Q: The target is the glucitol operon repressor of Mycolicibacterium smegmatis.

Target sequence: MDALVGPVAETAIASFRVDATYVGVHGIDPDAGLTSPNIAEAHTNRALIAIGAKLVVLADHTKYGEIGTNVFADLRQVDTLITDDRLADADRATLAGLVGTVMTAEVTTQP

Starting antibody Fv, numbered sequentially along each chain: VH: QVQLVESGGGLVQPGRSLRLSCAASGFTFSNYRMHWVRQVPGKGLEWVSGIQTDSDNTVYADFVKGRFTIARDNAKNSLFLQMNSLRAEDTALYYCAKDGPASTGRRGVMDVWGQGTTVTVSS VL: AIQMTQSPSSLSASVGDRVTITCRTSQTISYYLNWYQQKPGKAPKLLIYDADKLESGVPSRFSGSGYGTDFTLTISSLQPEDFATYFCQQFYGEPLAFGQGTKVEIK

In silico complex, binder last:
């Protein structure tokens, strides 16, 4: 999520975030959970999740099965996972049993 | 106290339809994934269907796909199962069940069940 | 779908006996397995979640263990109220599934 748009887009994101915590992850794994290789990032994420807001995780298909050194959440704490359309059907079925909702976004690769 | 109360069961002929209801009380219904589980005479428990906190995310066991529809009305704290094209093998006691809280990692753990409602499909 | 097989299908035991029930799965489910107790005429009751965690209010004579494909429910000293049917249930992936059940009867 590196591209930013003007104040209107930021206002819309902030309004939506009142109801939810958005977390990007380095790894999402059915056994290890949500992980990060960065201790400070993991600590921050645990604190954000602990406030009780709905948890929305952003992780493309390349993050499935990746395991960082720092576990910060169980997948069953995830209310919505936003992923791309390249996630394998078997992996999607596994995640759908553990998270609340799996949502797919189309991956756009052309400039 | 947390309660789930099923209703709508009965005796029906094969090929007919029936709609089950589950009234929930004592918890914030809209925050929990809900399930239908049945118990067929001579068999154990069979998971039938689940629905996420919003009504658009549903999943079904293969043996009911295309025939059963799960739905919820969060404003009325109610869960439903529309059962079409009923067969003799659908004869069972149907339970409504809720997951534990997602915030404590209890999604997928059915911590409260109703008493069930009986569906008998027979000529 | 993930297949769930409990062993034995039924057993007879005396009060005070140690009882062991197994649940095997057709593929790994990590630790995503629950155990339920059901008495005649009653709804199932959660006993163990996440393979080895005891649900609140469940007596400590119940315990669970296992990981991957092989899981065990143990009752360390069987009591009269423990004569029931026990079910394992996986929630590793959709569709969810239960084992066929193990009936524990008085000898």
């Amino acid at each position: 999520m590196d591209a930013l748009v003007g104040p209107v887009a930021e206002t819309a994101i902030a309004s939506f975030r009142v109801d939810a915590t958005y977390v990007g992850v380095h790894g999402i794994d059915p056994d290890a959970g949500l992980t990060s290789p960065n201790i400070a990032e993991a600590h921050t994420n645990r604190a954000l999740i602990a406030i009780g807001a709905k948890l929305v995780v952003l992780a493309d298909h390349t993050k499935y099965g990746e395991i960082g050194t720092n576990v910060f959440a169980d997948l069953r704490q995830v209310d919505t996972l936003i992923t791309d359309d390249r996630l394998a059907d078997a992996d999607r079925a596994t995640l759908a049993g553990l998270v609340g909702t799996v949502m797919t976004a189309e991956v756009t690769t052309q400039p | 106290q947390v309660q789930l109360v099923e209703s709508g069961g009965g005796l029906v002929q094969p090929g007919r339809s029936l709609r089950l209801s589950c009234a929930a009380s004592g918890f914030t219904f809209s925050n929990y994934r809900m399930h239908w589980v049945r118990q067929v005479p001579g068999k154990g428990l069979e998971w039938v269907s689940g629905i996420q906190t919003d009504s658009d995310n549903t999943v079904y066991a293969d043996f009911v796909k295309g025939r059963f529809t799960i739905a919820r009305d969060n404003a009325k704290n109610s869960l439903f199962l529309q059962m079409n094209s009923l067969r003799a093998e659908d004869t069972a006691l149907y339970y409504c069940a809720k997951d534990g809280p997602a915030s404590t990692g209890r999604r997928g753990v059915m911590d409260v069940w109703g008493q069930g409602t009986t569906v008998t499909v027979s000529s | 779908a993930i297949q769930m097989t409990q062993s034995p299908s039924s057993l007879s035991a005396s009060v005070g006996d140690r009882v062991t029930i197994t649940c095997r799965t057709s593929q790994t489910i990590s630790y995503y397995l629950n155990w339920y107790q059901q008495k005649p005429g009653k709804a199932p009751k959660l006993l163990i979640y996440d393979a080895d965690k005891l649900e609140s209010g469940v007596p400590s004579r119940f315990s669970g263990s296992g990981y991957g494909t092989d899981f065990t429910l143990t009752i360390s000293s069987l009591q009269p109220e423990d004569f029931a049917t026990y079910f394992c249930q996986q929630f590793y992936g959709e569709p969810l599934a239960f084992g066929q059940g193990t009936k524990v009867e008085i000898k």

A: All structures and binding outcomes here are computer predictions, not measurements.

Q: What does H:Gly105→Asn + L:Phe91→Leu do, in the third binding loops (CDRs) of the heavy and light chains?

A: Predicted binding is reduced. CDR-H3 loses a flexible glycine and CDR-L3 an aromatic ring. Neither the starting Fv nor this variant is placed reliably on the target, so contacts cannot say why. The start remains the parent.

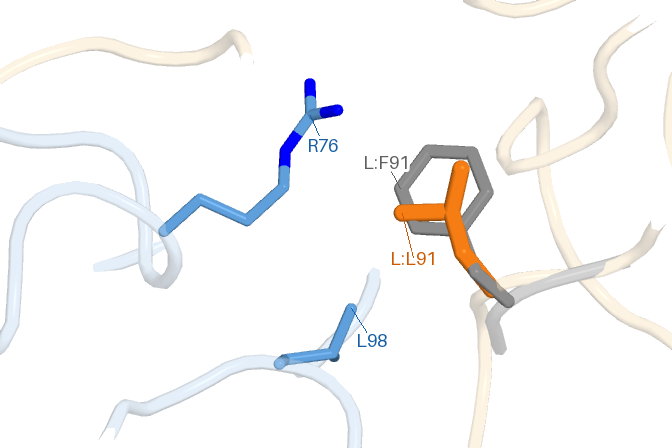
L:Phe91→Leu is shown with target Arg76 and Leu98, the old side chain in gray, the new in orange and target residues in blue. Only one of the repeated predictions is pictured each time, with dashes for its possible hydrogen bonds; only those that persist from model to model count as bonds in the text.

Q: What about H:Asp54→Tyr + H:Asn57→Gly + L:Tyr92→Phe?

A: The modelled interaction gets weaker. These mutations remove a charge and an amide from CDR-H2 and a hydroxyl from CDR-L3, with no dependable binding geometry to interpret.

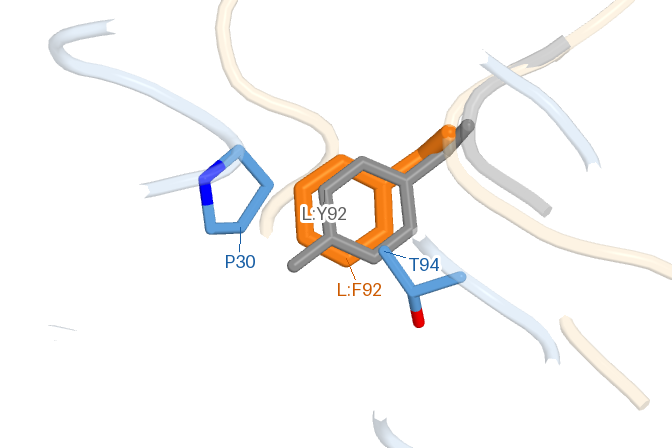
L:Tyr92→Phe is shown with target Pro30 and Thr94.

Q: And L:Asp50→Asn + L:Phe91→Tyr + L:Tyr92→Trp?

A: This also reduces predicted binding. Neutralizing a CDR-L2 acid while enlarging two CDR-L3 aromatics leaves the docking uncertain.

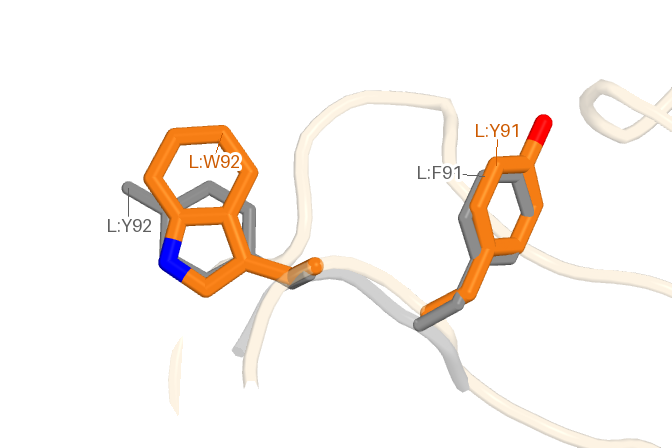
L:Tyr92→Trp and L:Phe91→Tyr are shown with the parent overlaid on the variant's pose, and no target residue near enough to draw.

Q: How does H:Ala102→Thr + H:Gly105→Tyr + L:Tyr32→Ile + L:Glu94→Val fare?

A: The modelled interaction is weaker. CDR-H3 gains bulk, while CDR-L1 and CDR-L3 receive branched hydrophobic side chains, but no clear interface emerges.

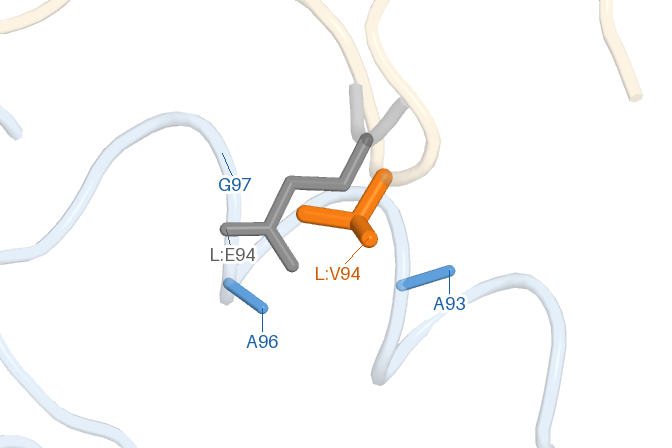
L:Glu94→Val appears with target Ala93, Ala96 and Gly97.

Q: What happens with H:Val109→Ser + L:Tyr32→Met?

A: Predicted binding is reduced. A CDR-H3 position turns polar and a rigid CDR-L1 ring becomes a flexible chain. The complex is too uncertain to assign a cause.

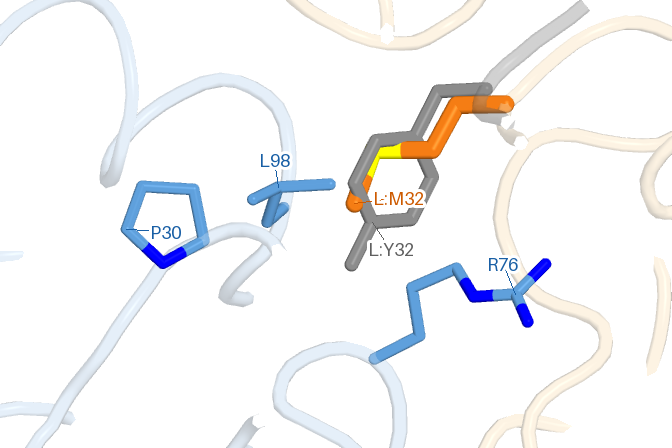
L:Tyr32→Met appears with target Pro30, Arg76 and Leu98.

Q: And with H:Gln52→Gly + H:Ala102→Gly + H:Arg107→Thr + L:Tyr92→Phe?

A: The modelled interaction weakens. The added glycines might loosen CDR-H2 and CDR-H3, though there is no trustworthy structure to support that inference.

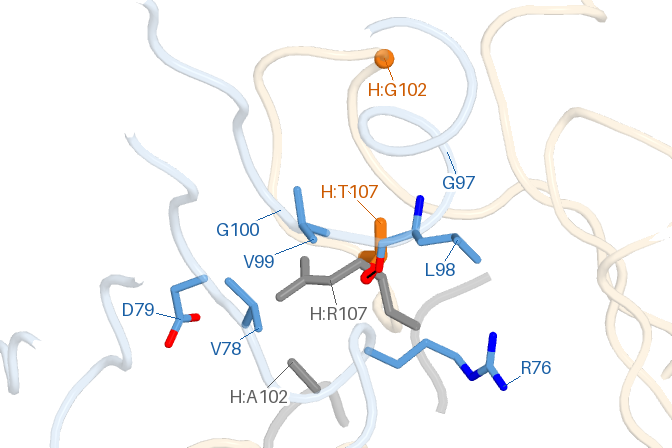
H:Arg107→Thr and H:Ala102→Gly are drawn with target residues including Arg76, Val78, Asp79 and Val99.

Q: What does H:Arg107→Trp + L:Tyr31→Arg + L:Phe91→Asp + L:Tyr92→Gln give?

A: Reduced predicted binding. CDR-H3 loses a positive charge, CDR-L1 gains one, and two CDR-L3 rings give way to polar groups. Placement stays unresolved, and their effects cannot be separated.

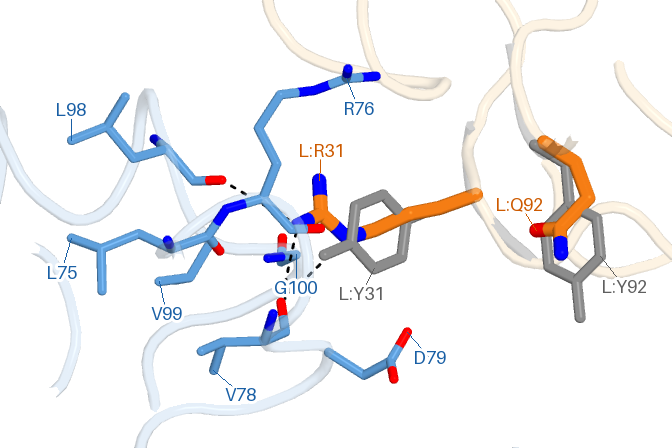
L:Tyr31→Arg and L:Tyr92→Gln are drawn with target residues including Arg76, Asp79 and Leu98, the parent overlaid on the variant's pose.

Q: How about H:Gln52→Asn + H:Ala102→Asp + H:Arg107→Tyr + L:Tyr92→Phe?

A: The modelled interaction gets weaker. CDR-H3 becomes more negative alongside two conservative swaps, without yielding credible contacts.

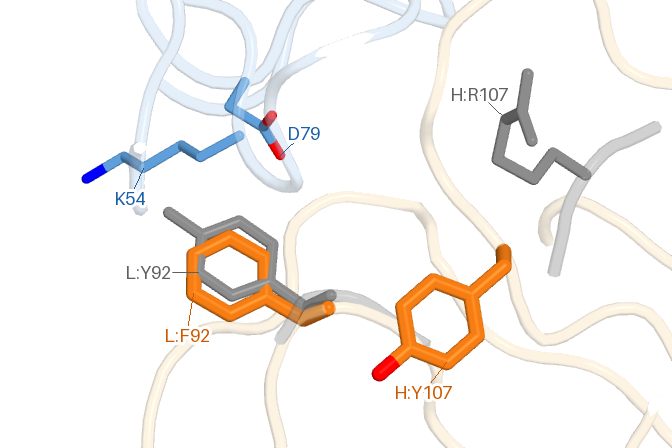
H:Arg107→Tyr and L:Tyr92→Phe appear with target Lys54 and Asp79, the parent overlaid on the variant's pose.

Q: And H:Gln52→Tyr + L:Ser30→His + L:Tyr32→Gln + L:Tyr92→Leu?

A: Predicted binding is reduced, so the start is still the parent. Rings are added in CDR-H2 and CDR-L1 while two light-chain tyrosines go, and the Fv finds no definite site.

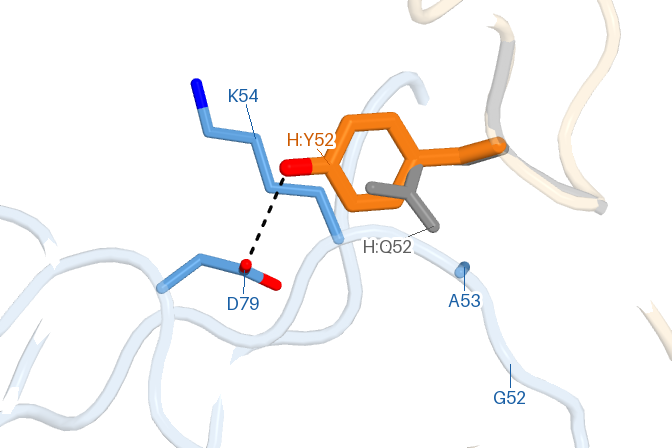
H:Gln52→Tyr appears with target Gly52, Ala53, Lys54 and Asp79, the parent overlaid on the variant's pose.

Q: What about H:Val109→Ile + L:Tyr31→Arg?

A: Predicted binding is improved, and this variant becomes the parent. The Fv now has a well-defined position. In CDR-L1, L:Arg31 forms salt bridges with target Asp31 and Asp74 and hydrogen-bonds to the backbone of that Asp31. Its long, positive side chain suits these acidic loop residues, although the like-charged target Arg76 lies close. H:Ile109, in CDR-H3, only grazes Arg76.

The contacts suggest L:Arg31 matters more, but neither mutation is tested alone. The same arginine appeared in an earlier, weaker-predicted variant that also replaced H:Arg107, L:Phe91 and L:Tyr92, so any benefit probably depends on its surroundings.

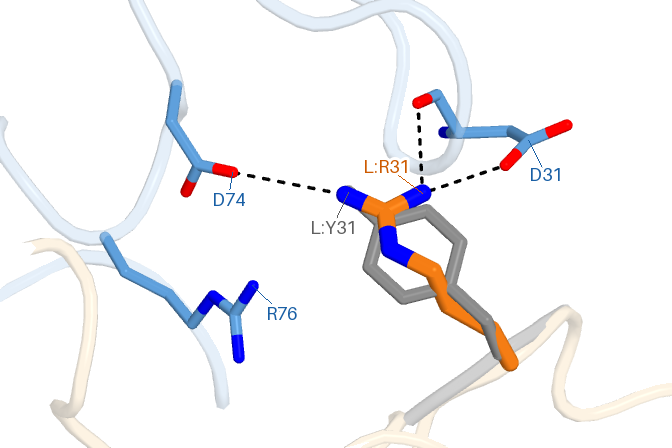
L:Tyr31→Arg is shown with target Asp31, Asp74 and Arg76.

Q: What does H:Asn57→Thr + L:Leu96→Tyr do to this parent?

A: The modelled interaction gets stronger, and both mutations are kept. In CDR-H2, H:Asn57 merely brushed target Gly100, Thr101 and Val102. Threonine, offering a hydroxyl and a methyl, both hydrogen-bonds to and rests against Thr101 on a target strand.

In CDR-L3, L:Leu96 had no persistent contact, whereas the longer tyrosine reaches target Gly97 and hydrogen-bonds to its backbone. L:Glu94 also gains contact with Gly97. Either mutation, or both, could explain the gain.

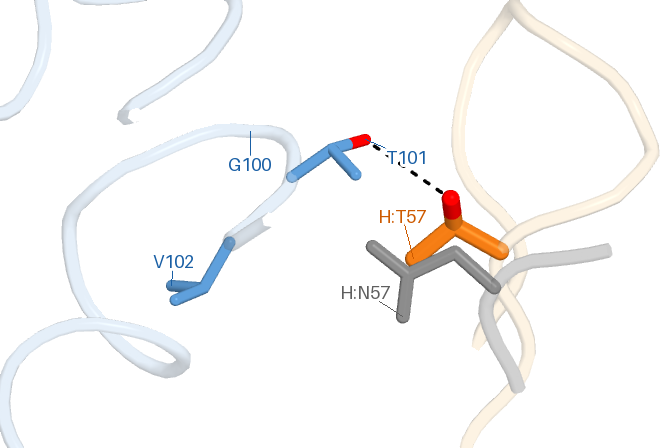
H:Asn57→Thr is shown with target Gly100, Thr101 and Val102.

Q: How does H:Gln52→Glu + L:Ser30→Tyr + L:Phe91→His fare?

A: Predicted binding improves, making this the parent. H:Glu52 still lies against target Gly100 but loses glutamine's hydrogen bond to that backbone, while H:Arg33 gains one to the backbone of target Val99. L:Tyr30 trades serine's hydrogen bond to target Asp31 for packing against target Pro30 and Asp31, a role suited to a broad ring. L:His91 hydrogen-bonds to target Arg76, where phenylalanine only packed. The new contacts presumably outweigh the lost ones, but no single mutation can take the credit.

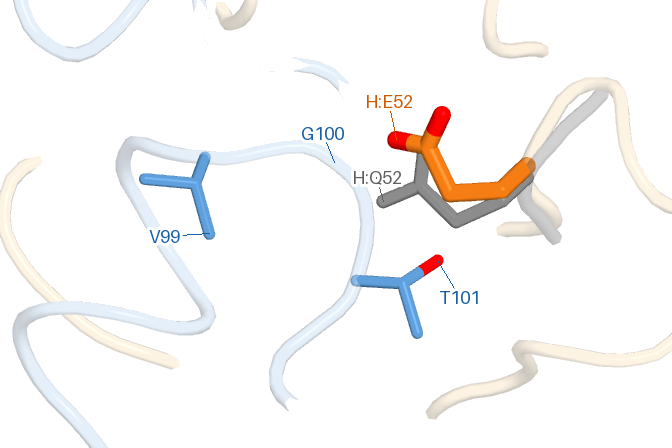
H:Gln52→Glu is shown with target Val99, Gly100 and Thr101.

Q: And H:Ser103→Asp + H:Asp111→Glu + L:Asp52→Thr + L:Pro95→Arg?

A: The modelled interaction strengthens, and all four carry forward. The contacts do not really explain it. H:Asp103 uses its backbone to hydrogen-bond to target Gln77, just as serine did, and the other three positions make no lasting contact before or after. L:His91 now packs against target Arg76, but L:Glu94 and L:Tyr96 lose their contacts with target Gly97.

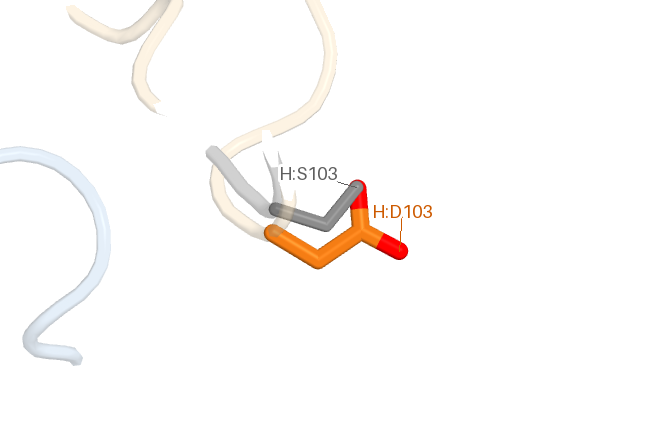
H:Ser103→Asp is shown with no target residue near enough to draw.

Q: What happens with L:Tyr32→Val + L:Tyr92→His?

A: Predicted binding is greatly reduced, and the parent stays. There, L:Tyr32 hydrogen-bonds to the backbone of target Pro30 and lies against target Arg76 and Leu98, while L:Tyr92 rests on target Pro30 and Thr94. Valine lacks the reach and the hydroxyl, and histidine is smaller and more polar. The variant no longer docks reliably, suggesting that at least one of these tyrosines helps hold the interface together.

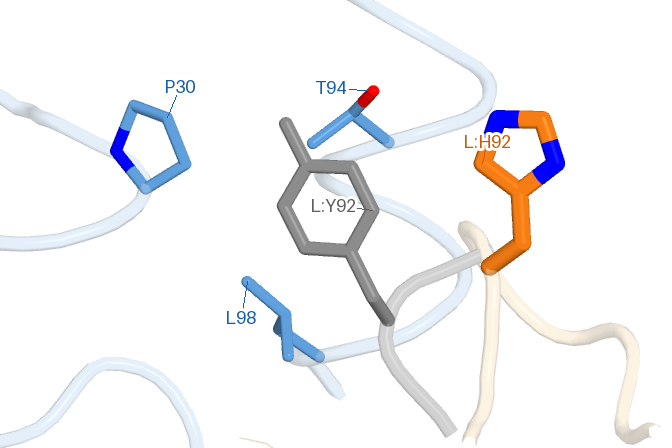
L:Tyr92→His appears with target Pro30, Thr94 and Leu98, the variant overlaid on the parent's pose.

Q: What about H:Thr57→Asp + H:Arg107→Asn + L:Tyr32→Glu + L:Glu94→Asp?

A: The modelled interaction gets far weaker, and none is kept. In the parent, H:Arg107 forms a salt bridge with target Asp79, hydrogen-bonds to the target backbone at Arg76 and Val78, and lies along Arg76, Val99 and Gly100. Short, neutral asparagine is unlikely to do all that. The mutations also remove the L:Tyr32 ring and the H:Thr57 hydroxyl that bonds to target Thr101, and shorten L:Glu94, which touches target Ala96. The defined docking is lost, and any of the four could contribute.

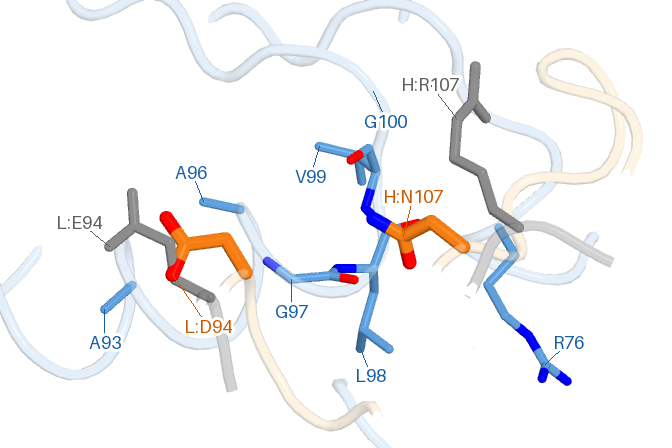
H:Arg107→Asn and L:Glu94→Asp appear with target residues including Arg76, Ala96, Val99 and Gly100, the variant overlaid on the parent's pose.

Q: Which design is best overall?

A: The current parent, with a confidently modelled interface and predicted binding far above the start. It carries H:Gln52→Glu + H:Asn57→Thr + H:Ser103→Asp + H:Val109→Ile + H:Asp111→Glu and L:Ser30→Tyr + L:Tyr31→Arg + L:Asp52→Thr + L:Phe91→His + L:Pro95→Arg + L:Leu96→Tyr.

Its sequence: VH: QVQLVESGGGLVQPGRSLRLSCAASGFTFSNYRMHWVRQVPGKGLEWVSGIETDSDTTVYADFVKGRFTIARDNAKNSLFLQMNSLRAEDTALYYCAKDGPADTGRRGIMEVWGQGTTVTVSS VL: AIQMTQSPSSLSASVGDRVTITCRTSQTIYRYLNWYQQKPGKAPKLLIYDATKLESGVPSRFSGSGYGTDFTLTISSLQPEDFATYFCQQHYGERYAFGQGTKVEIK

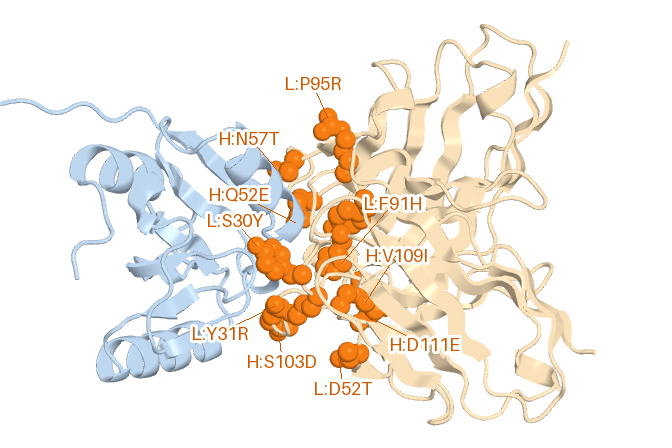
The final complex shows the target in pale blue and the Fv in pale orange, with side chains that differ from the start as orange spheres.

Q: What does this target want from a binder?

A: The predictions favor matched charges surrounded by aromatic packing. Long, positive side chains meet the target's acidic loops: L:Arg31 pairs with Asp31 and Asp74, and H:Arg107 with Asp79. Target Arg76 takes an acid, L:Asp50, plus the rings of L:Tyr32 and L:His91. Tyrosines cover the target's Pro30–Asp31 loop: L:Tyr30, L:Tyr32, L:Tyr92 and the framework's L:Tyr67. Along target Val99 to Thr101, H:Arg33 and the small H:Thr57 supply hydrogen bonds.

The predictions disfavor replacing H:Arg107, L:Tyr32 or L:Tyr92. Every variant that does so has reduced predicted binding, though always alongside other mutations, so the safest reading is to keep their reach, charge and rings.